# A minibinder for Ryanodine receptor Ryr, one mutant at a time

The target is Ryanodine receptor Ryr from Cyanobacteriota, possibly a single domain of it.

Target sequence: MQHFPDLVDTSAVSLSSEYLHLAEALAHNDHCRWGNALLKLGWQYGPQFDPVRQTHPHLVPFETLPEEAKSTKLKLFLDNFKVVLALGYRLEKDHQPPLGRSLPDDHQPCSTRPTLAATHG

Starting binder, which is the first baseline: MKLDEKLFERLLKALKGKGFYELAIDFREAFDYFFEKINKTTDPKEREFYRKILIKTLIDALKILFD

This is the structural model for those sequences.
């Protein structure tokens, strides 16, 4: 097979700030999922990746990650939102924001902090 | 559990399929490090040490996949 013809063309799609903020929230949640998996296996923060000592430099809160690392985590979510828009769908935030009740422990590398729509809407 | 490179490749693919792409990268780096140590060392105690850790890495990948 030399070509997959059903790829959606997203070259003309730009994302509004609402979709950028949502993609960041999804990337943040994905970071928590990844970090909690490693923490469950006994990994901890360390300044270098060390599989013998089980340390990883990204086992930190999402907000403190280097921008390059955040951009890498965002890539899939941003690309998928462009496909959603190119296919003619739109996401709308519920005006009643019931999410985001969990607070992180001091030893957790991530926090789930949903952004309320009223502030940037 | 005897380690097989093909089995490990299948486990990494399964991790990616569950959305654990970064975790698959981490486990790939760990596997490659331990595999190199096992193949390069002439000390049987050191070889068995890294072999046990490699097996643990494989088991840890399985724990994530079936959690």
């Amino acid at each position: 097979m030399q070509h997959f013809p059903d790829l959606v063309d997203t070259s003309a799609v730009s994302l509004s700030s609402e979709y950028l903020h949502l993609a960041e929230a999804l990337a943040h949640n994905d970071h928590c999922r990844w970090g909690n998996a490693l923490l469950k296996l006994g990994w901890q923060y360390g300044p270098q990746f060390d599989p013998v000592r089980q340390t990883h430099p990204h086992l930190v809160p999402f907000e403190t990650l280097p921008e390059e690392a955040k951009s890498t985590k965002l890539k899939l979510f941003l690309d998928n939102f462009k496909v959603v828009l190119a296919l003619g769908y739109r996401l709308e935030k519920d005006h009643q924001p019931p999410l985001g009740r969990s607070l992180p422990d001091d030893h957790q590398p991530c926090s789930t902090r949903p952004t309320l729509a009223a502030t940037h809407g | 559990m005897k380690l097989d490179e093909k089995l490990f490749e299948r486990l990494l693919k399964a991790l990616k399929g569950k959305g654990f792409y970064e975790l698959a990268i981490d486990f790939r780096e760990a596997f490659d490090y331990f595999f190199e140590k096992i193949n390069k060392t002439t000390d049987p105690k050191e070889r068995e040490f890294y072999r046990k850790i490699l097996i643990k890495t494989l088991i840890d990948a399985l724990k994530i996949l079936f959690d």

Everything said here about structure and binding comes from computational prediction, and none of it has been measured.

## Helix 2 and helix 3 against Trp34, Phe49 and Leu41

What happens when Glu22→Ile and Glu29→Asp are made together? Both positions are on the binder's helix 2. In the baseline, Glu22 packs against target Trp34 and forms a salt bridge with target Lys73, though it also sits near the like charge of target Asp30. Glu29 packs against target Phe49.

Prediction: the pair is computed to be strongly unfavorable, so the baseline stays as it is. The model finds no reliable placement for this mutant, and its new contacts can't be read. One likely factor is that isoleucine has no charge to offer Lys73, but the two changes aren't separated.

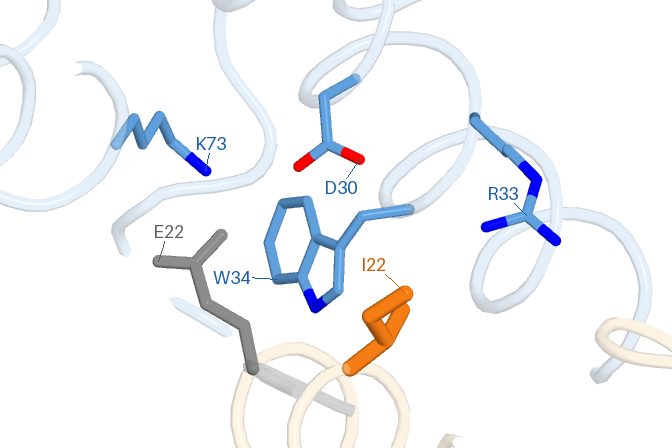
Glu22→Ile modelled onto the earlier design's pose, with the old side chain in gray, the new one in orange and target residues Asp30, Arg33, Trp34 and Lys73 in blue. Each close-up shows one of several predicted models, with close polar atoms joined by dashes; a bond that most other predictions lack is treated as absent in the text.

Can the binder take Glu29→Thr together with Ile64→Arg? Glu29 packs on target Phe49, as before. Ile64, on helix 3, rests against target Ala37 and Leu41.

Prediction: predicted affinity falls sharply, and neither change is kept. Again the model gives no dependable pose to inspect. Arginine would bring a positive charge to a nonpolar patch, which plausibly hurts, although threonine at 29 may share the blame.

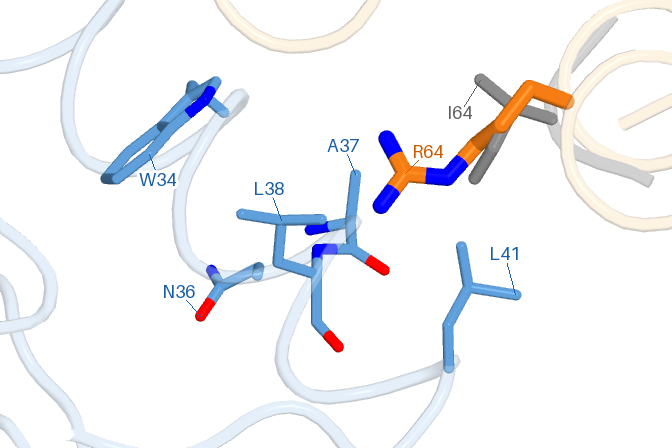
Ile64→Arg modelled onto the earlier design's pose, near target residues Trp34, Asn36, Ala37, Leu38 and Leu41.

How does the interface respond to Phe20→Gln plus Lys63→Asn? Phe20 lies in the loop before helix 2 and packs on target Arg33. Lys63, on helix 3, packs on target Leu41.

Prediction: this mutant is predicted to destabilize the complex by a wide margin, and the baseline is retained. Gln20 makes only marginal contact with target Arg33 and Trp34, while Asn63 holds no lasting contact with the target. Both replacements are small and polar, so the likely cost is lost packing, at one site or both.

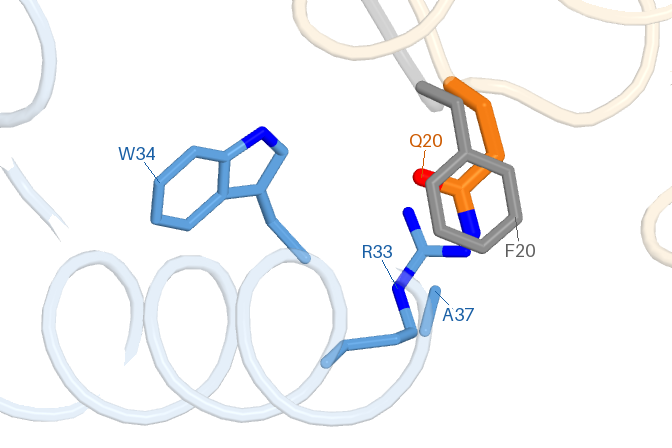
Phe20→Gln beside target residues Arg33, Trp34 and Ala37.

What if Phe34→Asp is combined with Asp60→Tyr? Phe34, on helix 2, packs on target Pro51 and Val52. Asp60, on helix 3, packs on target Leu41.

Prediction: predicted binding is greatly reduced, and the baseline carries on without these changes. The modelled complex is too uncertain to show what either new residue touches. A charged aspartate is a poor substitute for a phenylalanine facing proline and valine, which may explain much of the loss; the tyrosine's share is unknown.

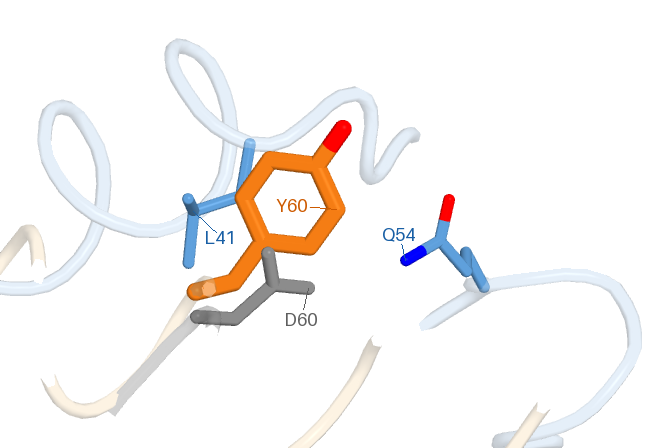
Asp60→Tyr modelled onto the earlier design's pose, near target residues Leu41 and Gln54.

## Position 22, the Pro51 loop and the Lys40 end

Does shortening the acid at position 22, by Glu22→Asp alone, matter? The glutamate packs on target Trp34, pairs with target Lys73 and lies close to the like-charged target Asp30.

Prediction: the change is computed to be favorable, and Asp22 joins the baseline. The aspartate keeps all three relationships: the packing on Trp34, the salt bridge with Lys73 and the nearness to Asp30. The contacts therefore don't explain the gain; all that can be said is that a shorter side chain with the same charge suits the site better in the model.

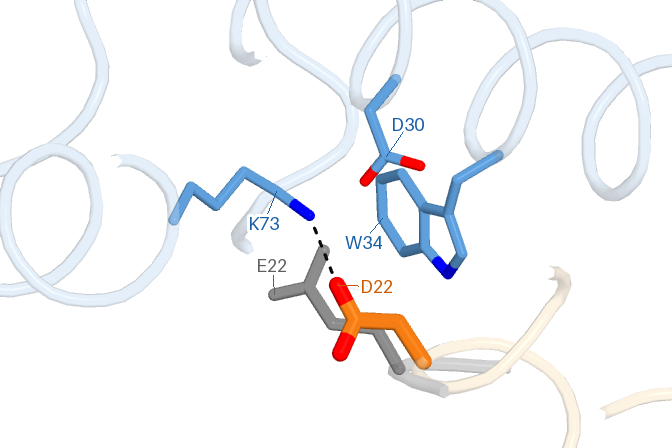
Glu22→Asp with target residues Asp30, Trp34 and Lys73.

Is there room for Ala30→Tyr when binder Phe49→Ala is made with it? Ala30, on helix 2, packs on target Pro51. The binder's own Phe49, on helix 3, makes slight contact with target Val52.

Prediction: predicted affinity falls by a large amount, and both changes are dropped. Tyr30 does pack on target Phe49 and Pro51, but Ala49 has no lasting target contact and the whole pose shifts. Binder Phe20 now packs on target Trp34, and binder Phe27 on target Trp43 and Phe49. Meanwhile Leu23 loses its packing on target Trp34 and Leu38, and Asp22 moves away from target Asp30. The bulk of the tyrosine may push the binder out of place, though the loss of Phe49 can't be ruled out as a cause.

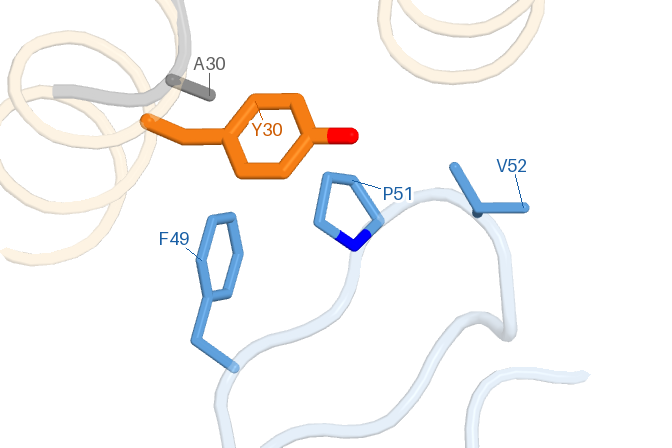
Ala30→Tyr, with the old binder laid onto the new pose, beside target residues Phe49, Pro51 and Val52.

What does Asp22→Glu do when Ala30→Ser comes along? The first change restores the starting residue at 22, where aspartate now packs on target Trp34 and pairs with target Lys73 near target Asp30. The second adds a hydroxyl where alanine packs on target Pro51.

Prediction: this mutant is computed to be unfavorable, and the baseline keeps Asp22 and Ala30. Glu22 retains the earlier contacts and also packs on Lys73, while Ser30 still packs on Pro51. The contacts don't reveal a cause. The drop agrees with the earlier gain from aspartate at 22, but serine could contribute too.

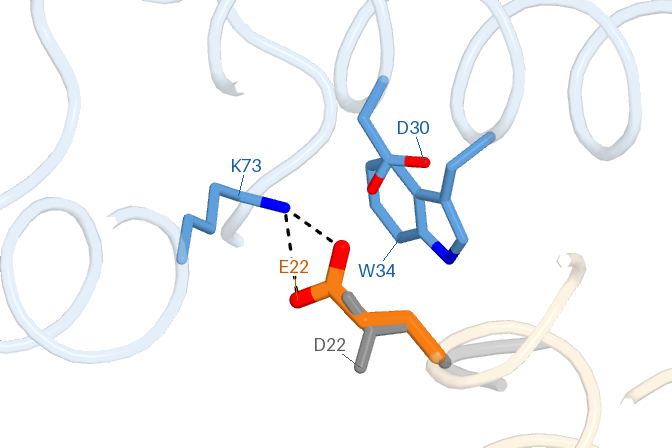
Asp22→Glu with target residues Asp30, Trp34 and Lys73.

How well would acids serve at Leu23→Glu and Asp67→Glu? Leu23, on helix 2, packs on target Trp34 and Leu38. Asp67, at the binder's C-terminal end, forms a salt bridge with target Lys40.

Prediction: the two together are predicted to destabilize the complex severely, so neither is adopted. No trustworthy pose emerges from which to read new contacts. Placing a charge where leucine meets tryptophan and leucine is the likelier problem, since the change at 67 keeps its charge, but the pair leaves this unproven.

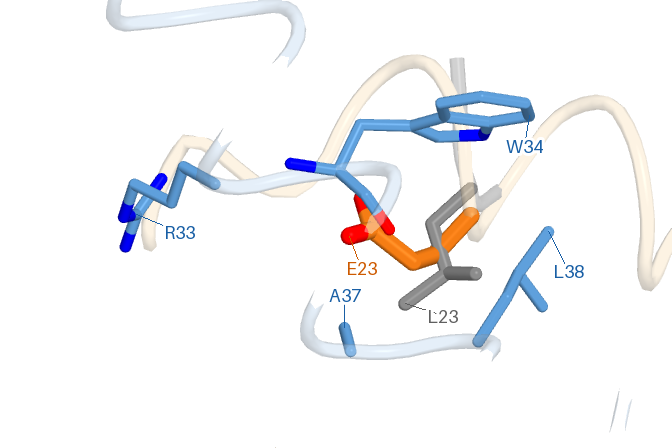
Leu23→Glu modelled onto the earlier design's pose, near target residues Arg33, Trp34, Ala37 and Leu38.

## Around Phe49, Leu41 and Arg33

Glu29→Met and Lys63→Ile each replace a charged residue with a nonpolar one. What follows? Glu29 packs on target Phe49, and Lys63 packs on target Leu41.

Prediction: predicted binding is improved, and both changes enter the baseline. Met29 still packs on Phe49 and Ile63 still packs on Leu41, so the partners are the same and only the chemistry differs. Nonpolar side chains probably suit these nonpolar neighbors better, but how the gain divides between the two is unknown.

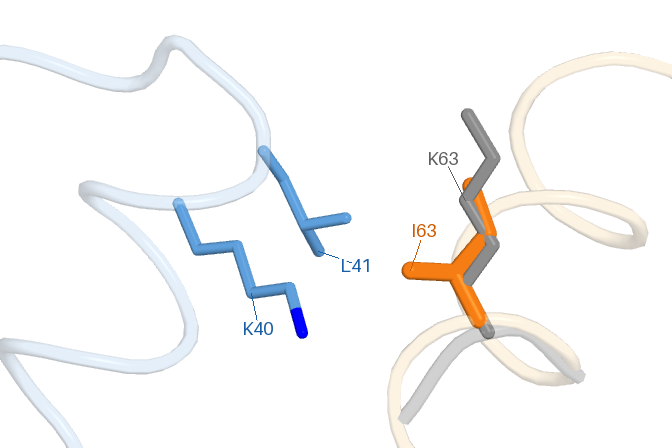
Lys63→Ile beside target residues Lys40 and Leu41.

Does the side chain at position 60 earn its place? Asp60→Gly, made alone, removes it from helix 3, where the aspartate packs on target Leu41.

Prediction: predicted binding is essentially unchanged, and the baseline keeps Asp60. Gly60 has only a faint contact with Leu41. The aspartate's packing there seems to contribute little, perhaps because a charged group gains little from a leucine.

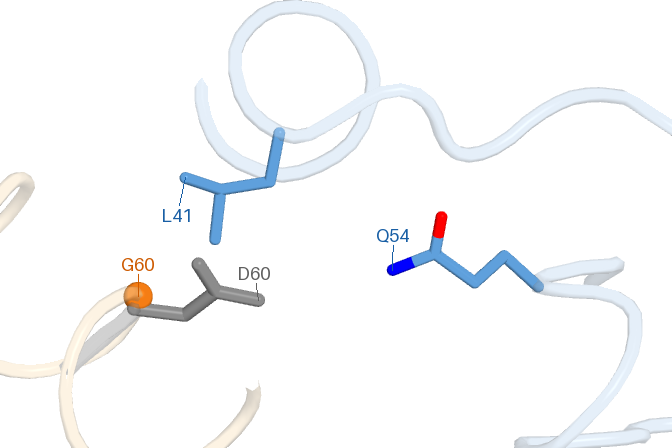
Asp60→Gly near target residues Leu41 and Gln54.

Arg10→Ile and Phe20→Tyr are made together: does either end of this pair disturb the complex? Arg10, on helix 1, has no lasting contact with the target. Phe20 packs on target Arg33.

Prediction: predicted affinity neither rises nor falls appreciably, so the baseline stands. Ile10 remains without a target contact, and Tyr20 packs on Arg33 just as phenylalanine does. Keeping an aromatic ring against the arginine is a reasonable explanation for the tolerance.

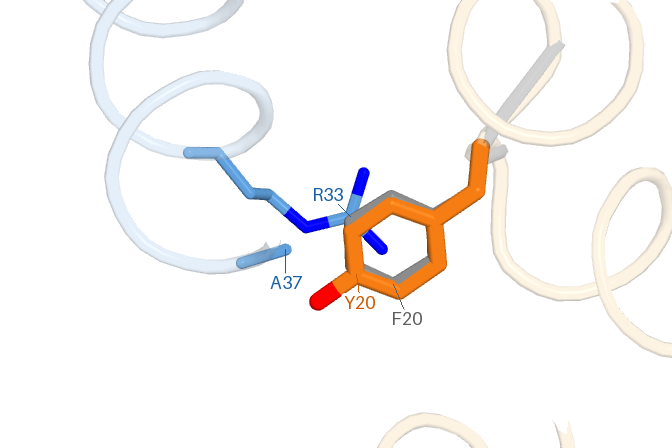
Phe20→Tyr beside target residues Arg33 and Ala37.

## The Pro51–Val52 loop and its neighbors

Could one added hydroxyl help at the loop? Phe34→Tyr tests it alone, at a helix 2 position where phenylalanine packs on target Pro51 and Val52.

Prediction: the change is computed to be unfavorable, and Phe34 remains in the baseline. The tyrosine side chain gains a hydrogen bond to the backbone of Pro51 and still packs on that residue, but it no longer packs on Val52. The new polar contact apparently doesn't repay the lost nonpolar one.

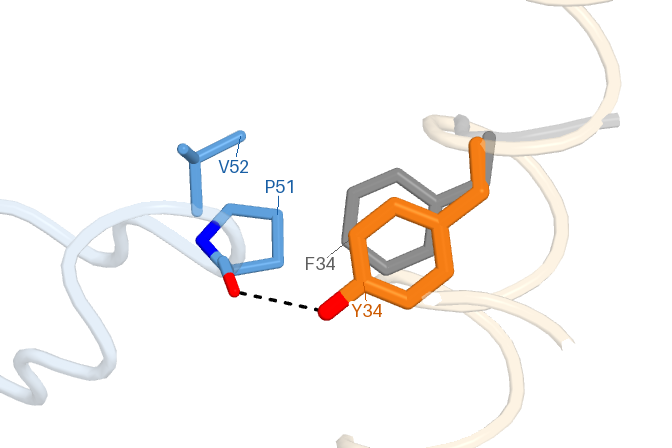
Phe34→Tyr with target residues Pro51 and Val52.

What is to be expected from Glu36→Asp? This helix 2 residue has no lasting contact with the target.

Prediction: predicted binding is unchanged for practical purposes, and the baseline is left alone. Asp36 doesn't touch the target either. A change that preserves charge, away from the interface, has little obvious way to alter binding.

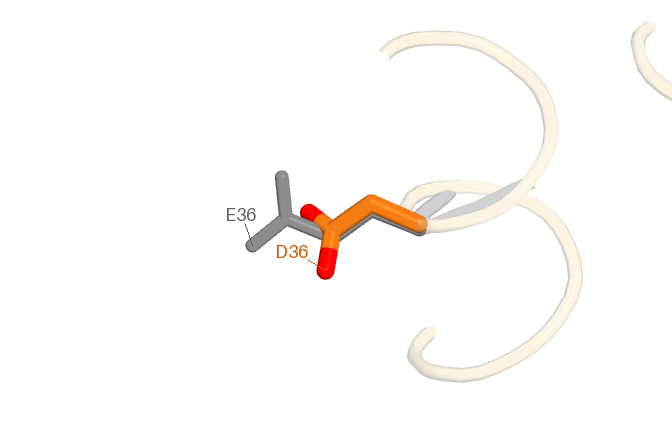
Glu36→Asp, with no target residue close enough to be drawn.

Now Asp60→Gly returns, this time with Ile53→Leu. What does the combination do? Both sites are on helix 3. Ile53 grazes target Val52, and Asp60 packs on target Leu41.

Prediction: the pair is predicted to stabilize the complex, and both changes are carried forward. Leu53 packs properly on Val52, Gly60 has only a faint contact with Leu41, and binder Lys56 gains a hydrogen bond to target Gln54. Because Asp60→Gly alone makes no real difference on this same baseline, the gain probably depends on Leu53, by itself or in concert with Gly60.

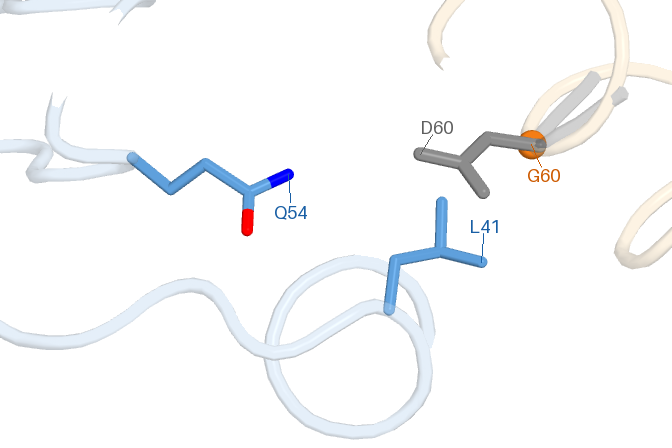
Asp60→Gly near target residues Leu41 and Gln54.

## Trp34, His56 and Arg33

Can Asp26→Tyr and Ile64→Val be accommodated? Asp26, on helix 2, hydrogen-bonds to target Trp34 and His56 and packs on target Phe49. Ile64, on helix 3, packs on target Ala37 and Leu41.

Prediction: predicted binding is drastically reduced, and the baseline holds on to Asp26 and Ile64. With the placement unresolved, no new contacts can be described. Tyrosine is much larger than aspartate and lacks its charge, so it probably forfeits those hydrogen bonds; valine's milder trimming can't be excluded as a contributor.

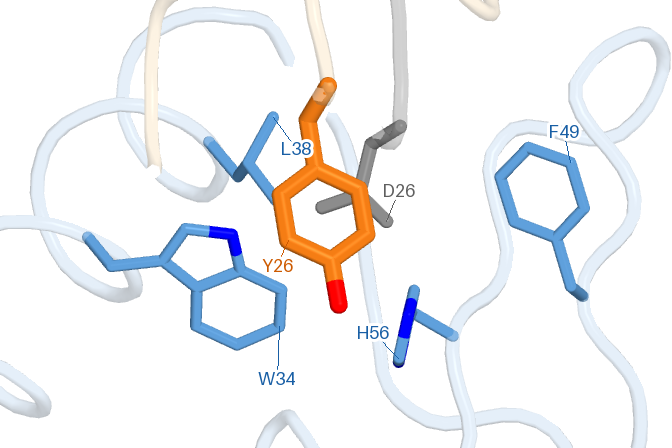
Asp26→Tyr near target residues Trp34, Leu38, Phe49 and His56.

Would a larger aromatic be better at the loop? Phe20→Trp is made alone, where phenylalanine packs on target Arg33.

Prediction: the change is computed to be neutral, and the baseline keeps Phe20. Trp20 packs on Arg33 and adds target Ala37, yet that extra contact brings no clear predicted benefit. The aromatic ring on Arg33 appears to be what matters, more than its size.

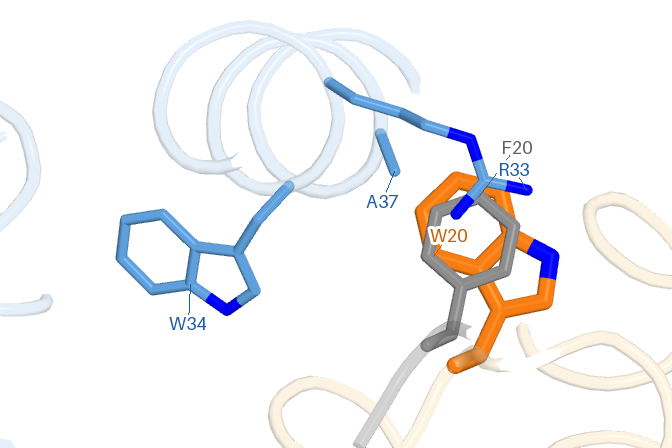
Phe20→Trp beside target residues Arg33, Trp34 and Ala37.

## The final binder

The last baseline is the best design overall. It carries Glu22→Asp, Glu29→Met, Ile53→Leu, Asp60→Gly and Lys63→Ile, and its predicted binding is greatly improved over the start.

Final binder sequence: MKLDEKLFERLLKALKGKGFYDLAIDFRMAFDYFFEKINKTTDPKEREFYRKLLIKTLIGALIILFD

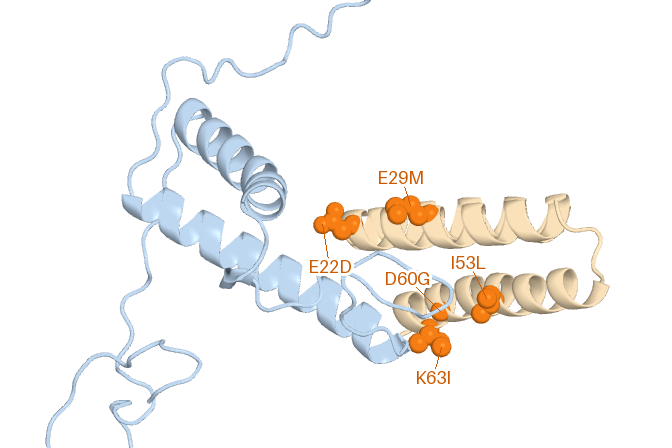
The whole final complex, with the target in pale blue, the binder in pale orange and the side chains that differ from the start as orange spheres.

## What this target wants from a binder

The predictions favor a largely nonpolar interface with a few well-placed charges. Facing target Trp34 and Lys73, position 22 wants a short acid: aspartate beats glutamate when tested alone. Asp26 hydrogen-bonds to Trp34 and His56, and Asp67 pairs with Lys40; both are best kept, although their replacements were tested only in pairs.

Nonpolar side chains suit most other contacts. Leu23 serves Trp34 and Leu38, while Ile63 and Ile64 cover Leu41. Met29 meets Phe49, but its benefit isn't separated from that of Ile63. At the Pro51–Val52 loop, Phe34 is preferred even to tyrosine, and Leu53 probably helps. Ala30 is the safe choice beside Pro51, since tyrosine and serine there both appear in weaker mutants, each with a second change.

Position 20 accepts any of the three aromatics tried against Arg33. Position 60 needs no side chain, and positions 10 and 36, away from the target, offer little to gain.

The predictions advise against placing charge on the nonpolar patches, against bulk at position 30 and against giving up the acid at 22 or 26. Where such changes came in pairs, these warnings are likely rather than settled.